# Minibinder design against a DUF1850 domain-containing protein

The target is a DUF1850 domain-containing protein from Halalkalibacter oceani.

Target sequence: MKGRLFIVLLCLTACADSGEMTLVVQHQENYEIYKEVQHLKAGDTFSLMWVHSVEHTPWRETYQLTDDGELELIETAFQSFGAGVPHQKGEMTVEHGEVIVRNLDERIDALRWIHSHHVGFELMVDGEPVFQAEDLPHFEKIEIRALPN

Starting minibinder: SEFSEKERLIVEVLEEALRRLRDDLGIINEEEYEELVEVVKKLVKEGKEPEEIFEVIAKLIKEFRERRTGIPLSDDYSRSIRRFLHYMMYRYPR

A model of the two together, with the target as the first chain:
């Protein structure tokens, strides 16, 4: 009896101790999976990128995976002082024609948005696109989560 | 129902955005809010895309303010409203 419970607990901890995570791009309500990115770990980053429908310039957000499976917003960048999040917290600089905000002190369990083909949402991991806007359904509630392997 | 699931989402987001413009920013009053909500619902039923709706709403808000104050406003005013609506639609957590 005690050996069975111990074996089950060991299997669970061994699976969790890989340190690897999978980013899952899924529907917020029915959990349909559209994309997965495997073999990530704490400290790895991804960027959600799109085109501001008013400014017609790039807007991006970069998130870092944490060891507890949360997402930390580490940087947001846009090309005009009027773009971005109203009342954005953080430290603002201007670099190569971009307004960049860092030190935002924001952690979330999932990155959630309403997807649109018109603003061209794209996900980048390690400099490679994971999806183009057209790969996901237009005007659906989408989320990104980091799940343990 | 009166609206499809997509149409309902657009209406809900824009109603909330308009409430913030009324309550938090004081940019529109109650009568203007009620008129703008009806305009949003009409445009959504006509199948207008969100960006077209933003343009119409921002133009109306600018015109309401010009009427109340008698002072002409620049296109930057309506552009600022459109930037807020874009944020509410695409980036505000939901």
């Amino acid at each position: 009896m005690k050996g069975r419970l111990f074996i089950v607990l060991l299997c669970l901890t061994a699976c969790a101790d890989s340190g690897e995570m999978t980013l899952v791009v899924q529907h917020q309500e029915n959990y349909e999976i559209y994309k997965e990115v495997q073999h990530l770990k704490a400290g790895d980053t991804f960027s959600l990128m799109w085109v501001h429908s008013v400014e017609h310039t790039p807007w991006r957000e970069t998130y870092q995976l944490t060891d507890d499976g949360e997402l930390e917003l580490i940087e947001t960048a846009f090309q005009s002082f009027g773009a971005g999040v109203p009342h954005q917290k953080g430290e603002m600089t201007v670099e190569h024609g971009e307004v960049i905000v860092r030190n935002l002190d924001e952690r979330i369990d999932a990155l959630r948005w309403i997807h649109s083909h018109h603003v061209g949402f794209e996900l980048m991991v390690d400099g490679e696109p994971v999806f183009q806007a057209e790969d996901l359904p237009h005007f659906e509630k989408i989320e990104i989560r980091a799940l343990p392997n | 129902s009166e609206f499809s699931e997509k149409e309902r989402l657009i209406v809900e987001v824009l109603e909330e955005a308009l409430r913030r413009l009324r309550d938090d920013l004081g940019i529109i009053n109650e009568e203007e809010y009620e008129e703008l909500v009806e305009v949003v619902k009409k445009l959504v039923k006509e199948g207008k895309e969100p960006e077209e709706i933003f343009e119409v709403i921002a133009k109306l808000i600018k015109e309401f303010r010009e009427r109340r104050t008698g002072i002409p406003l620049s296109d930057d005013y309506s552009r600022s409203i459109r930037r807020f609506l874009h944020y509410m639609m695409y980036r505000y957590p939901r």

All structures here are computed, and the effect of each substitution is inferred from the modelled interface rather than measured.

Trial 1. Per the predictions, L9A + F84E appears to compromise binding. In the starting design, L9 on the binder's first helix rests against target I114 and K141, while binder F84 on the fourth helix only grazes target P86. The variant cannot be placed reliably on the target, so its contacts are unknown. Alanine may leave a nonpolar patch uncovered, and glutamate puts a charge near a proline, but the two effects cannot be separated. The starting design remains the running best.

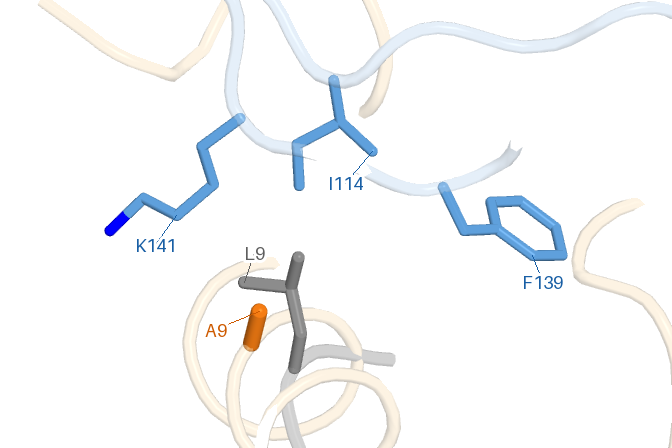
L9A near target I114, F139 and K141, with the old side chain in gray, the new one in orange and target residues in blue. Only one of the repeated predictions is pictured each time, with dashes for its possible hydrogen bonds; some don't hold up in repeat predictions, and the text doesn't count them.

Trial 2. It would seem that K6E + R82A leaves predicted affinity for the target lower. Binder K6, on the first helix, lies against target F139, and binder R82, on the fourth, against target V54. Both long side chains can offer a hydrocarbon stretch to these nonpolar partners. One substitution reverses a charge and the other removes most of a side chain. With no dependable model of the new complex, either could be responsible, and neither is kept.

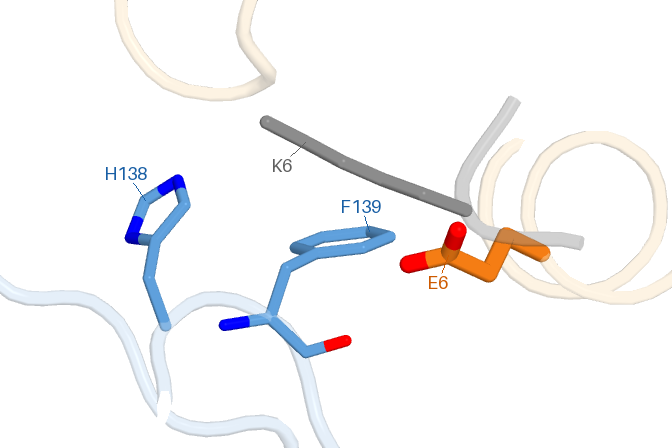
K6E near target H138 and F139.

Trial 3. The P50D + E51Y variant, set against the running best, is a weaker predicted binder of the target. Both positions are on the binder's third helix, where P50 meets target F139 and E51 meets target S53. Aspartate is a poor substitute for proline beside an aromatic ring, and tyrosine needs more room than glutamate. These are only possible causes, since the variant settles into no clear binding arrangement. The starting design stands.

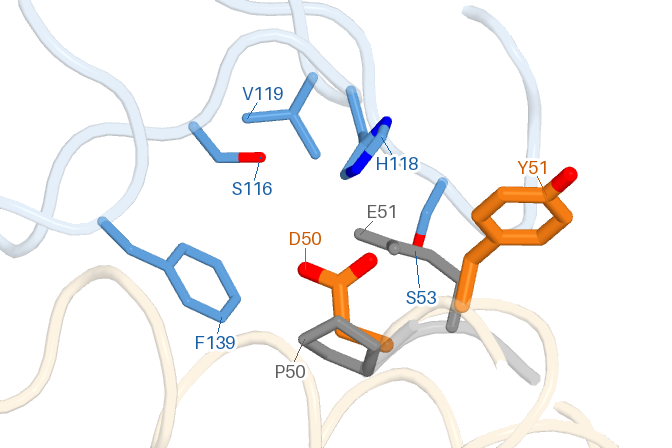
P50D and E51Y near target S53, S116, H118, V119 and F139.

Trial 4. In terms of predicted binding, V13N + R82F + R94Q is an improvement over the running best. Binder F82 lies against target H52, where the arginine met V54. At the binder's C-terminus, Q94 retains the contact with target I114 and adds R112, which a neutral side chain may approach more easily than another arginine. Binder position 13, on the first helix, skims target I114 both before and after.

The whole binder also shifts. Its I27 reaches target A83, its S80 reaches target F81, and its R83 hydrogen bonds to the backbone of target S80. Meanwhile binder P50 and E51 pull back from target F139 and S53, and binder R79 gives up a hydrogen bond to the backbone of target V54. No single substitution can be credited, and all three are carried forward.

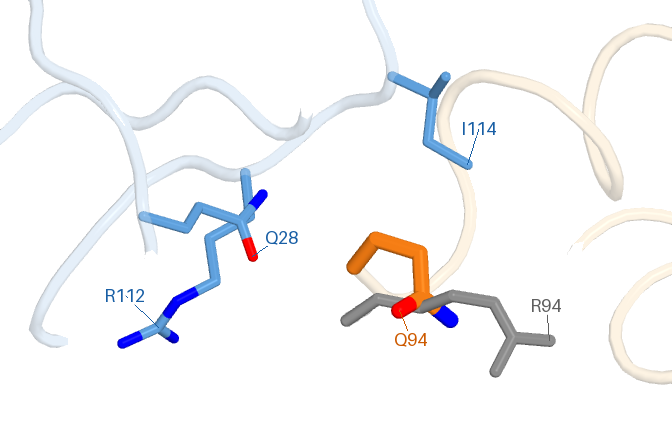
R94Q near target Q28, R112 and I114.

Trial 5. Per the predictions, R83S + Y92G appears to boost binding. On the binder's fourth helix, S83 trades the arginine's hydrogen bond to the backbone of target S80 for one to target H52, and stays against target F81. Binder F82 now reaches target V54 as well. A smaller residue at 83 may let the helix sit more comfortably against these target loops. Binder position 92, in the tail, has no lasting target contact as either tyrosine or glycine, though an indirect effect is possible. The pair joins the running best.

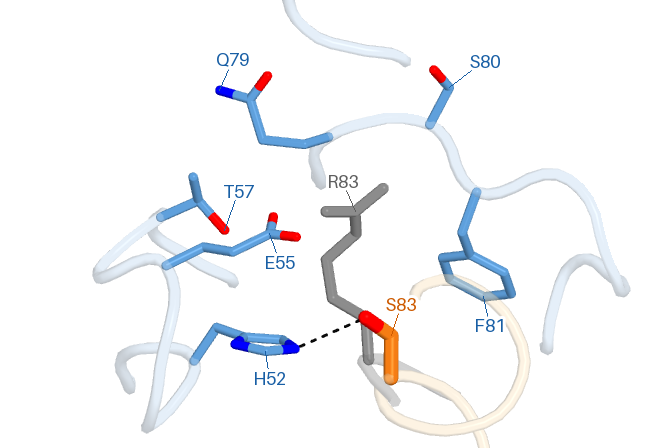
R83S near target H52, E55, T57, Q79, S80 and F81.

Trial 6. It would seem that L9Y + I27F leaves predicted affinity for the target much lower. Binder L9 sits against target I114 and K141, and I27, in a binder loop, sits against target A83. Both become larger aromatic residues, and the complex can no longer be modelled with confidence. Crowding is a plausible cause. Variants with a smaller and a larger residue at 9 have now both fared worse, which hints that leucine is a good fit, though neither was tested alone. The pair is dropped.

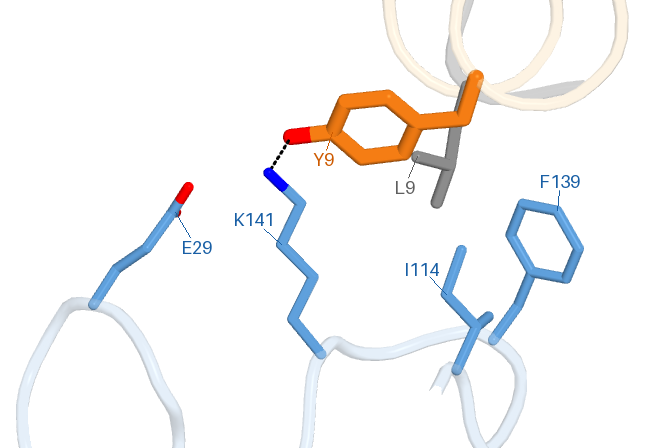
L9Y near target E29, I114, F139 and K141.

Trial 7. The I27Q + R79E + Y87F variant, set against the running best, is a roughly equivalent predicted binder of the target. Binder Q27 meets target A83 as isoleucine did. On the fourth helix, binder R79 has only a glancing contact with target E55, and E79 has no steady partner. Binder F87 keeps the tyrosine's contacts with target W50, W59 and P86, suggesting that the ring matters more here than the hydroxyl. The running best is unchanged.

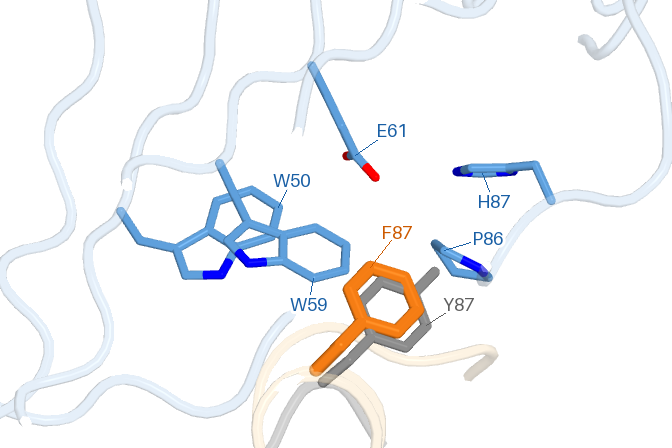
Y87F near target W50, W59, E61, P86 and H87.

Trial 8. In terms of predicted binding, F82Y + R91E is a long step backward from the running best. Binder R91, late in the fourth helix, lies along target W50 and L111, forms a salt bridge with target E61, and hydrogen bonds to target Y63 and the backbone of R112. Glutamate cannot donate those bonds and would face a like charge. Binder Y82 adds a hydroxyl to a ring that lay against target H52 and V54. The variant has no trustworthy bound structure and is discarded. Losing the arginine is the likelier cause, but it is not isolated.

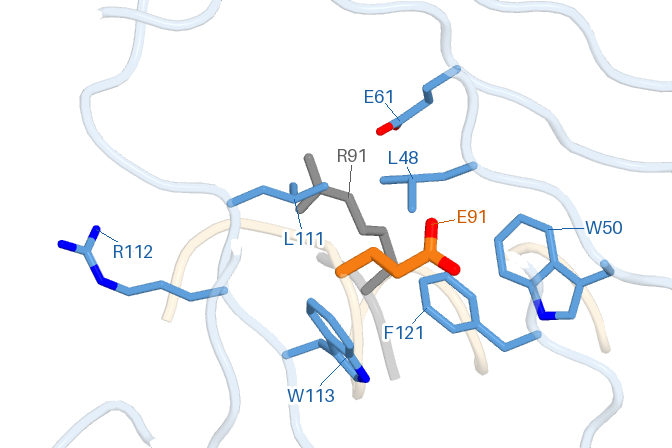
R91E near target L48, W50, E61, L111, R112, W113 and F121.

Trial 9. Per the predictions, K6E + S80A + R91S appears to compromise binding severely. Binder K6 touches target F139, and binder S80, on the fourth helix, meets target F81 and hydrogen bonds to the backbone of G82. Alanine has no hydroxyl to offer there, and serine at binder position 91 is too short and uncharged to replace the arginine's links to target E61, Y63 and R112. Again the binder finds no reliable placement. Removing R91 is the feature shared with trial 8, and none of these substitutions is kept.

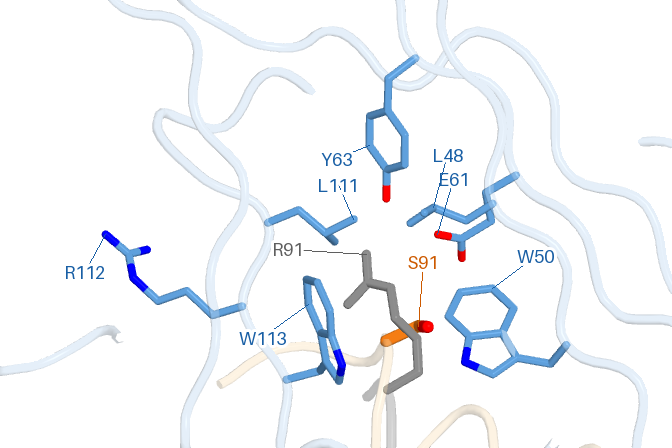
R91S near target L48, W50, E61, Y63, L111, R112 and W113.

Trial 10. It would seem that R19K + E51D + S83D leaves predicted affinity for the target about where it was. Binder position 19, on the first helix, has no regular target partner before or after. Shortening binder E51 ends its faint contacts with target S53 and V119. Binder D83 stays against target F81 but lacks the serine's hydrogen bond to target H52, and binder F82 loses target V54. That hydrogen bond therefore looks dispensable, at least with another small polar residue at 83. The running best stays.

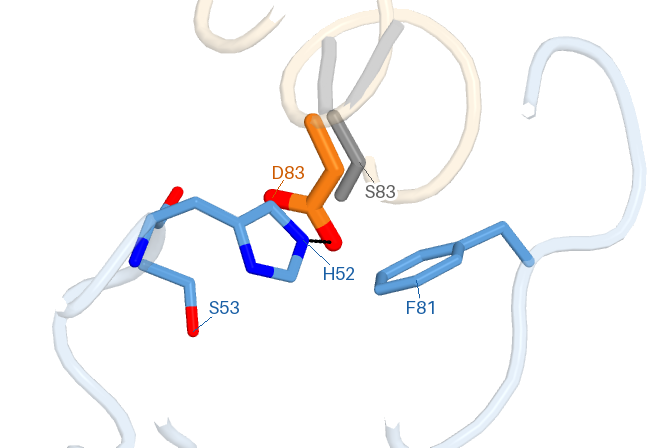
S83D near target H52, S53 and F81.

Trial 11. The K6E variant, set against the running best, is a stronger predicted binder of the target. Binder E6 lies against target F139 just as lysine did, so the local contact does not explain the gain. New contacts appear elsewhere: binder L25 and F84 meet target V85, and binder H86 meets target W59. The charge reversal may subtly alter how the binder sits. Because K6E acts alone here, the loss in trial 9 probably comes from S80A or R91S. The loss in trial 2 may come from R82A, although that was an earlier background. K6E is carried forward.

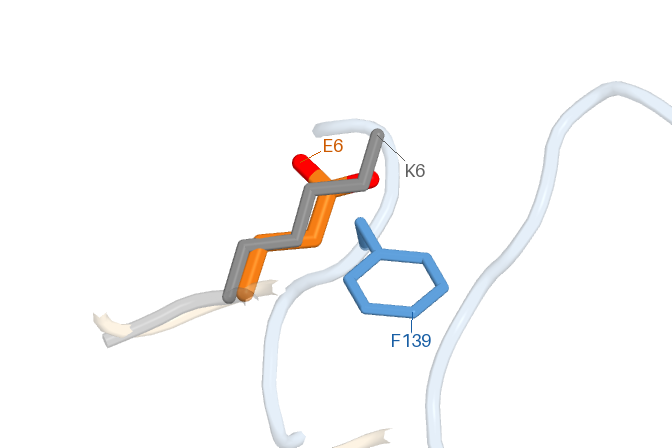
K6E beside target F139.

Trial 12. In terms of predicted binding, F82I + F84S is an improvement over the running best. Binder I82 gives up target H52 but holds on to V54, a natural partner for a branched aliphatic side chain. Binder S84 only brushes target G82 and V85, whereas phenylalanine lay against V85 and P86. Binder E51 gains contact with target V54. Both substituted positions touch the target less, so the benefit may come from removing bulk and letting the fourth helix settle. Both substitutions are kept.

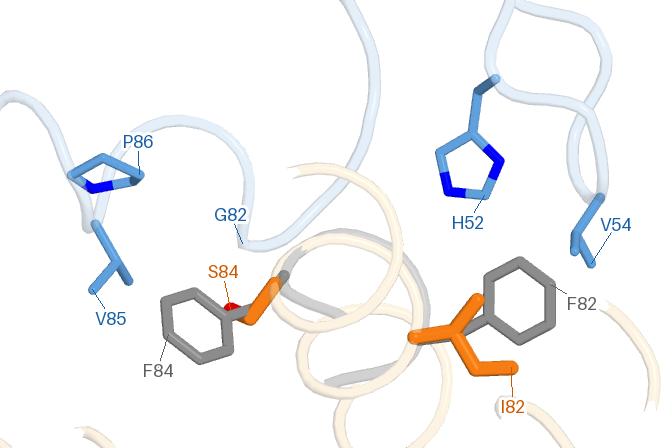
F82I and F84S near target H52, V54, G82, V85 and P86.

Trial 13. Per the predictions, E6D + Y87E + M89F appears to compromise binding badly. Binder D6 still meets target F139. Binder Y87 had covered target W50, W59 and P86 and hydrogen bonded to E61, but glutamate there scarcely reaches W59. On the same helix, binder F89 contacts target I114 instead of the methionine's partner, F139, and binder N13 also closes on I114. The salt bridge between binder R79 and target E55 disappears, as do the links from binder S83 to target H52 and from binder H86 to target W59. Stripping a ring from between the tryptophans is a likely contributor. The variant is set aside.

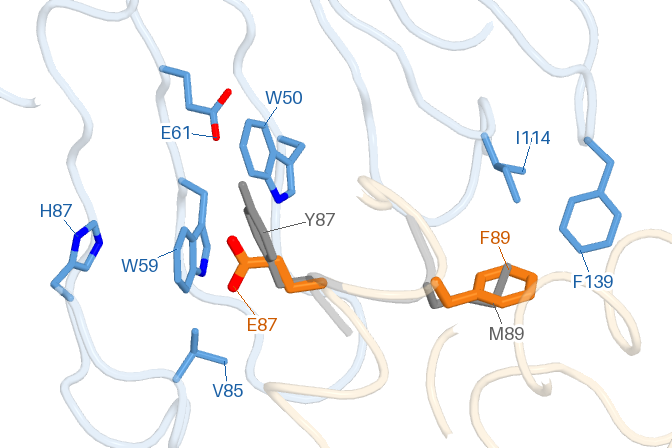
Y87E and M89F near target W50, W59, E61, V85, H87, I114 and F139.

Trial 14. It would seem that S83M + S84T leaves predicted affinity for the target lower. Binder S83 had hydrogen bonded to target H52 and the backbone of F81, while M83 instead presses against target H52, W59 and S80. Binder T84 gains hydrogen bonds to the backbone of target A83 and G84, and binder R79 lies closer against target E55. However, binder H86 loses target W59 and binder Y87 loses target W50. The added bulk may displace these rings, which would fit the better results with serine and aspartate at 83. Neither substitution is kept.

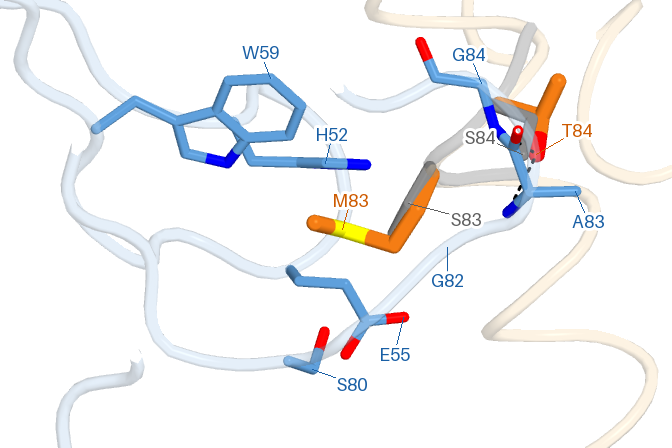
S83M and S84T near target H52, E55, W59, S80, G82, A83 and G84.

Trial 15. The M89F + R91G variant, set against the running best, is a much weaker predicted binder of the target. Binder G91 loses the arginine's salt bridge, hydrogen bonds and nonpolar contacts, and merely skirts target R112 and W113. As in trial 13, binder F89 moves from target F139 to I114, binder N13 joins it, and binder R79 loses its salt bridge to target E55. Binder Q94 also comes away from target W113 and I114. Each substitution has appeared in another heavy loss or removes a residue implicated in one, so both are suspect. The running best holds.

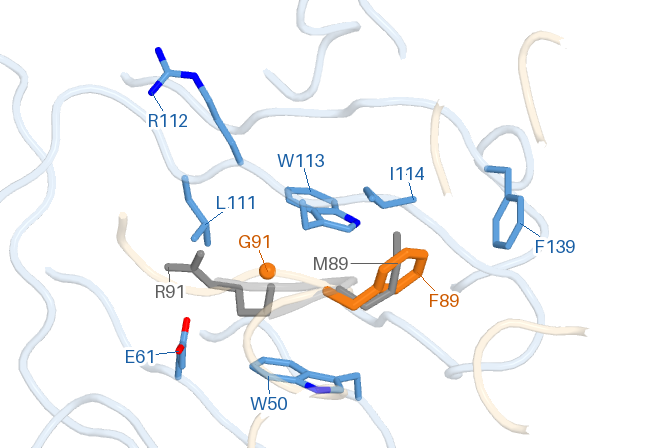
M89F and R91G near target W50, E61, L111, R112, W113, I114 and F139.

Trial 16. In terms of predicted binding, H86T + Y87E is a step backward from the running best. Binder H86 had hydrogen bonded to the side chain and backbone of target S53 while touching H52, W59 and V119. Threonine retains only V119. Binder E87 still reaches target W50 and W59, but loses P86 and places a negative charge near target E61, the tyrosine's former hydrogen bond partner. Binder E51 moves from target S53 and V54 to H118. New contacts from binder Y77 to target A83 and binder R79 to target H56 apparently do not compensate, and the pair is dropped.

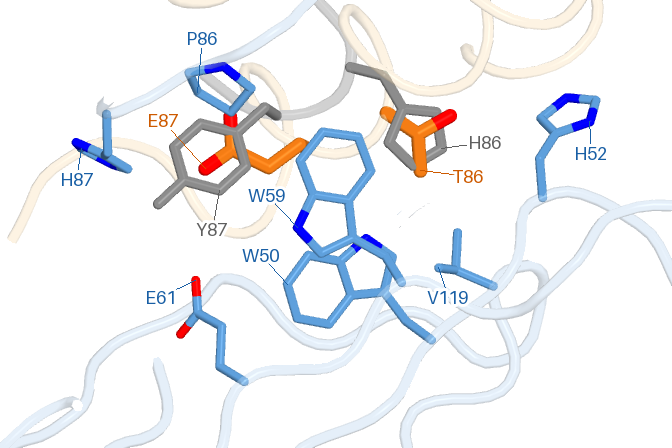
H86T and Y87E near target W50, H52, W59, E61, P86, H87 and V119.

The best design overall comes from trial 12 and carries K6E + V13N + R82I + R83S + F84S + Y92G + R94Q. It is predicted to bind far better than the starting design, and its interface is modelled with confidence.

Final minibinder: SEFSEEERLIVENLEEALRRLRDDLGIINEEEYEELVEVVKKLVKEGKEPEEIFEVIAKLIKEFRERRTGIPLSDDYSRSIISSLHYMMYRGPQ

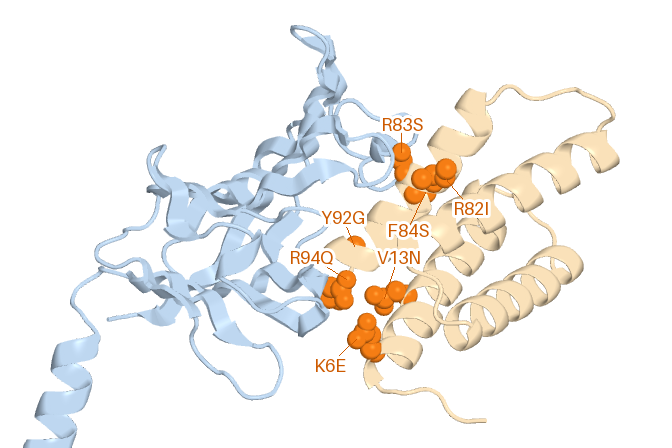
The final complex, with the target in pale blue, the binder in pale orange and side chains that differ from the start as orange spheres.

The predictions favor a binder whose fourth helix carries most of the interface. They favor arginine at binder position 91 to pair with target E61 and hydrogen bond to Y63 and the R112 backbone; every variant lacking it fares far worse. Binder position 87 suits an aromatic ring against target W50 and W59, and 86 suits a histidine that bonds to target S53. Binder Y90, never varied, covers target S116, V119 and F121.

Earlier in that helix, the predictions favor a hydrophobic residue such as isoleucine at 82 against target V54, a small polar residue at 83, and serine at 84. Around target F139, they favor binder E6, L9, I10 and M89, and glutamine at 94 fits against target R112, W113 and I114.

The changes to avoid are glutamate at binder position 87 or 91 near target E61, a short side chain at 91, bulk at 83, phenylalanine at 89, and a much smaller or larger residue at 9. Only K6E was tested alone, so the other preferences are inferred from substitutions made together.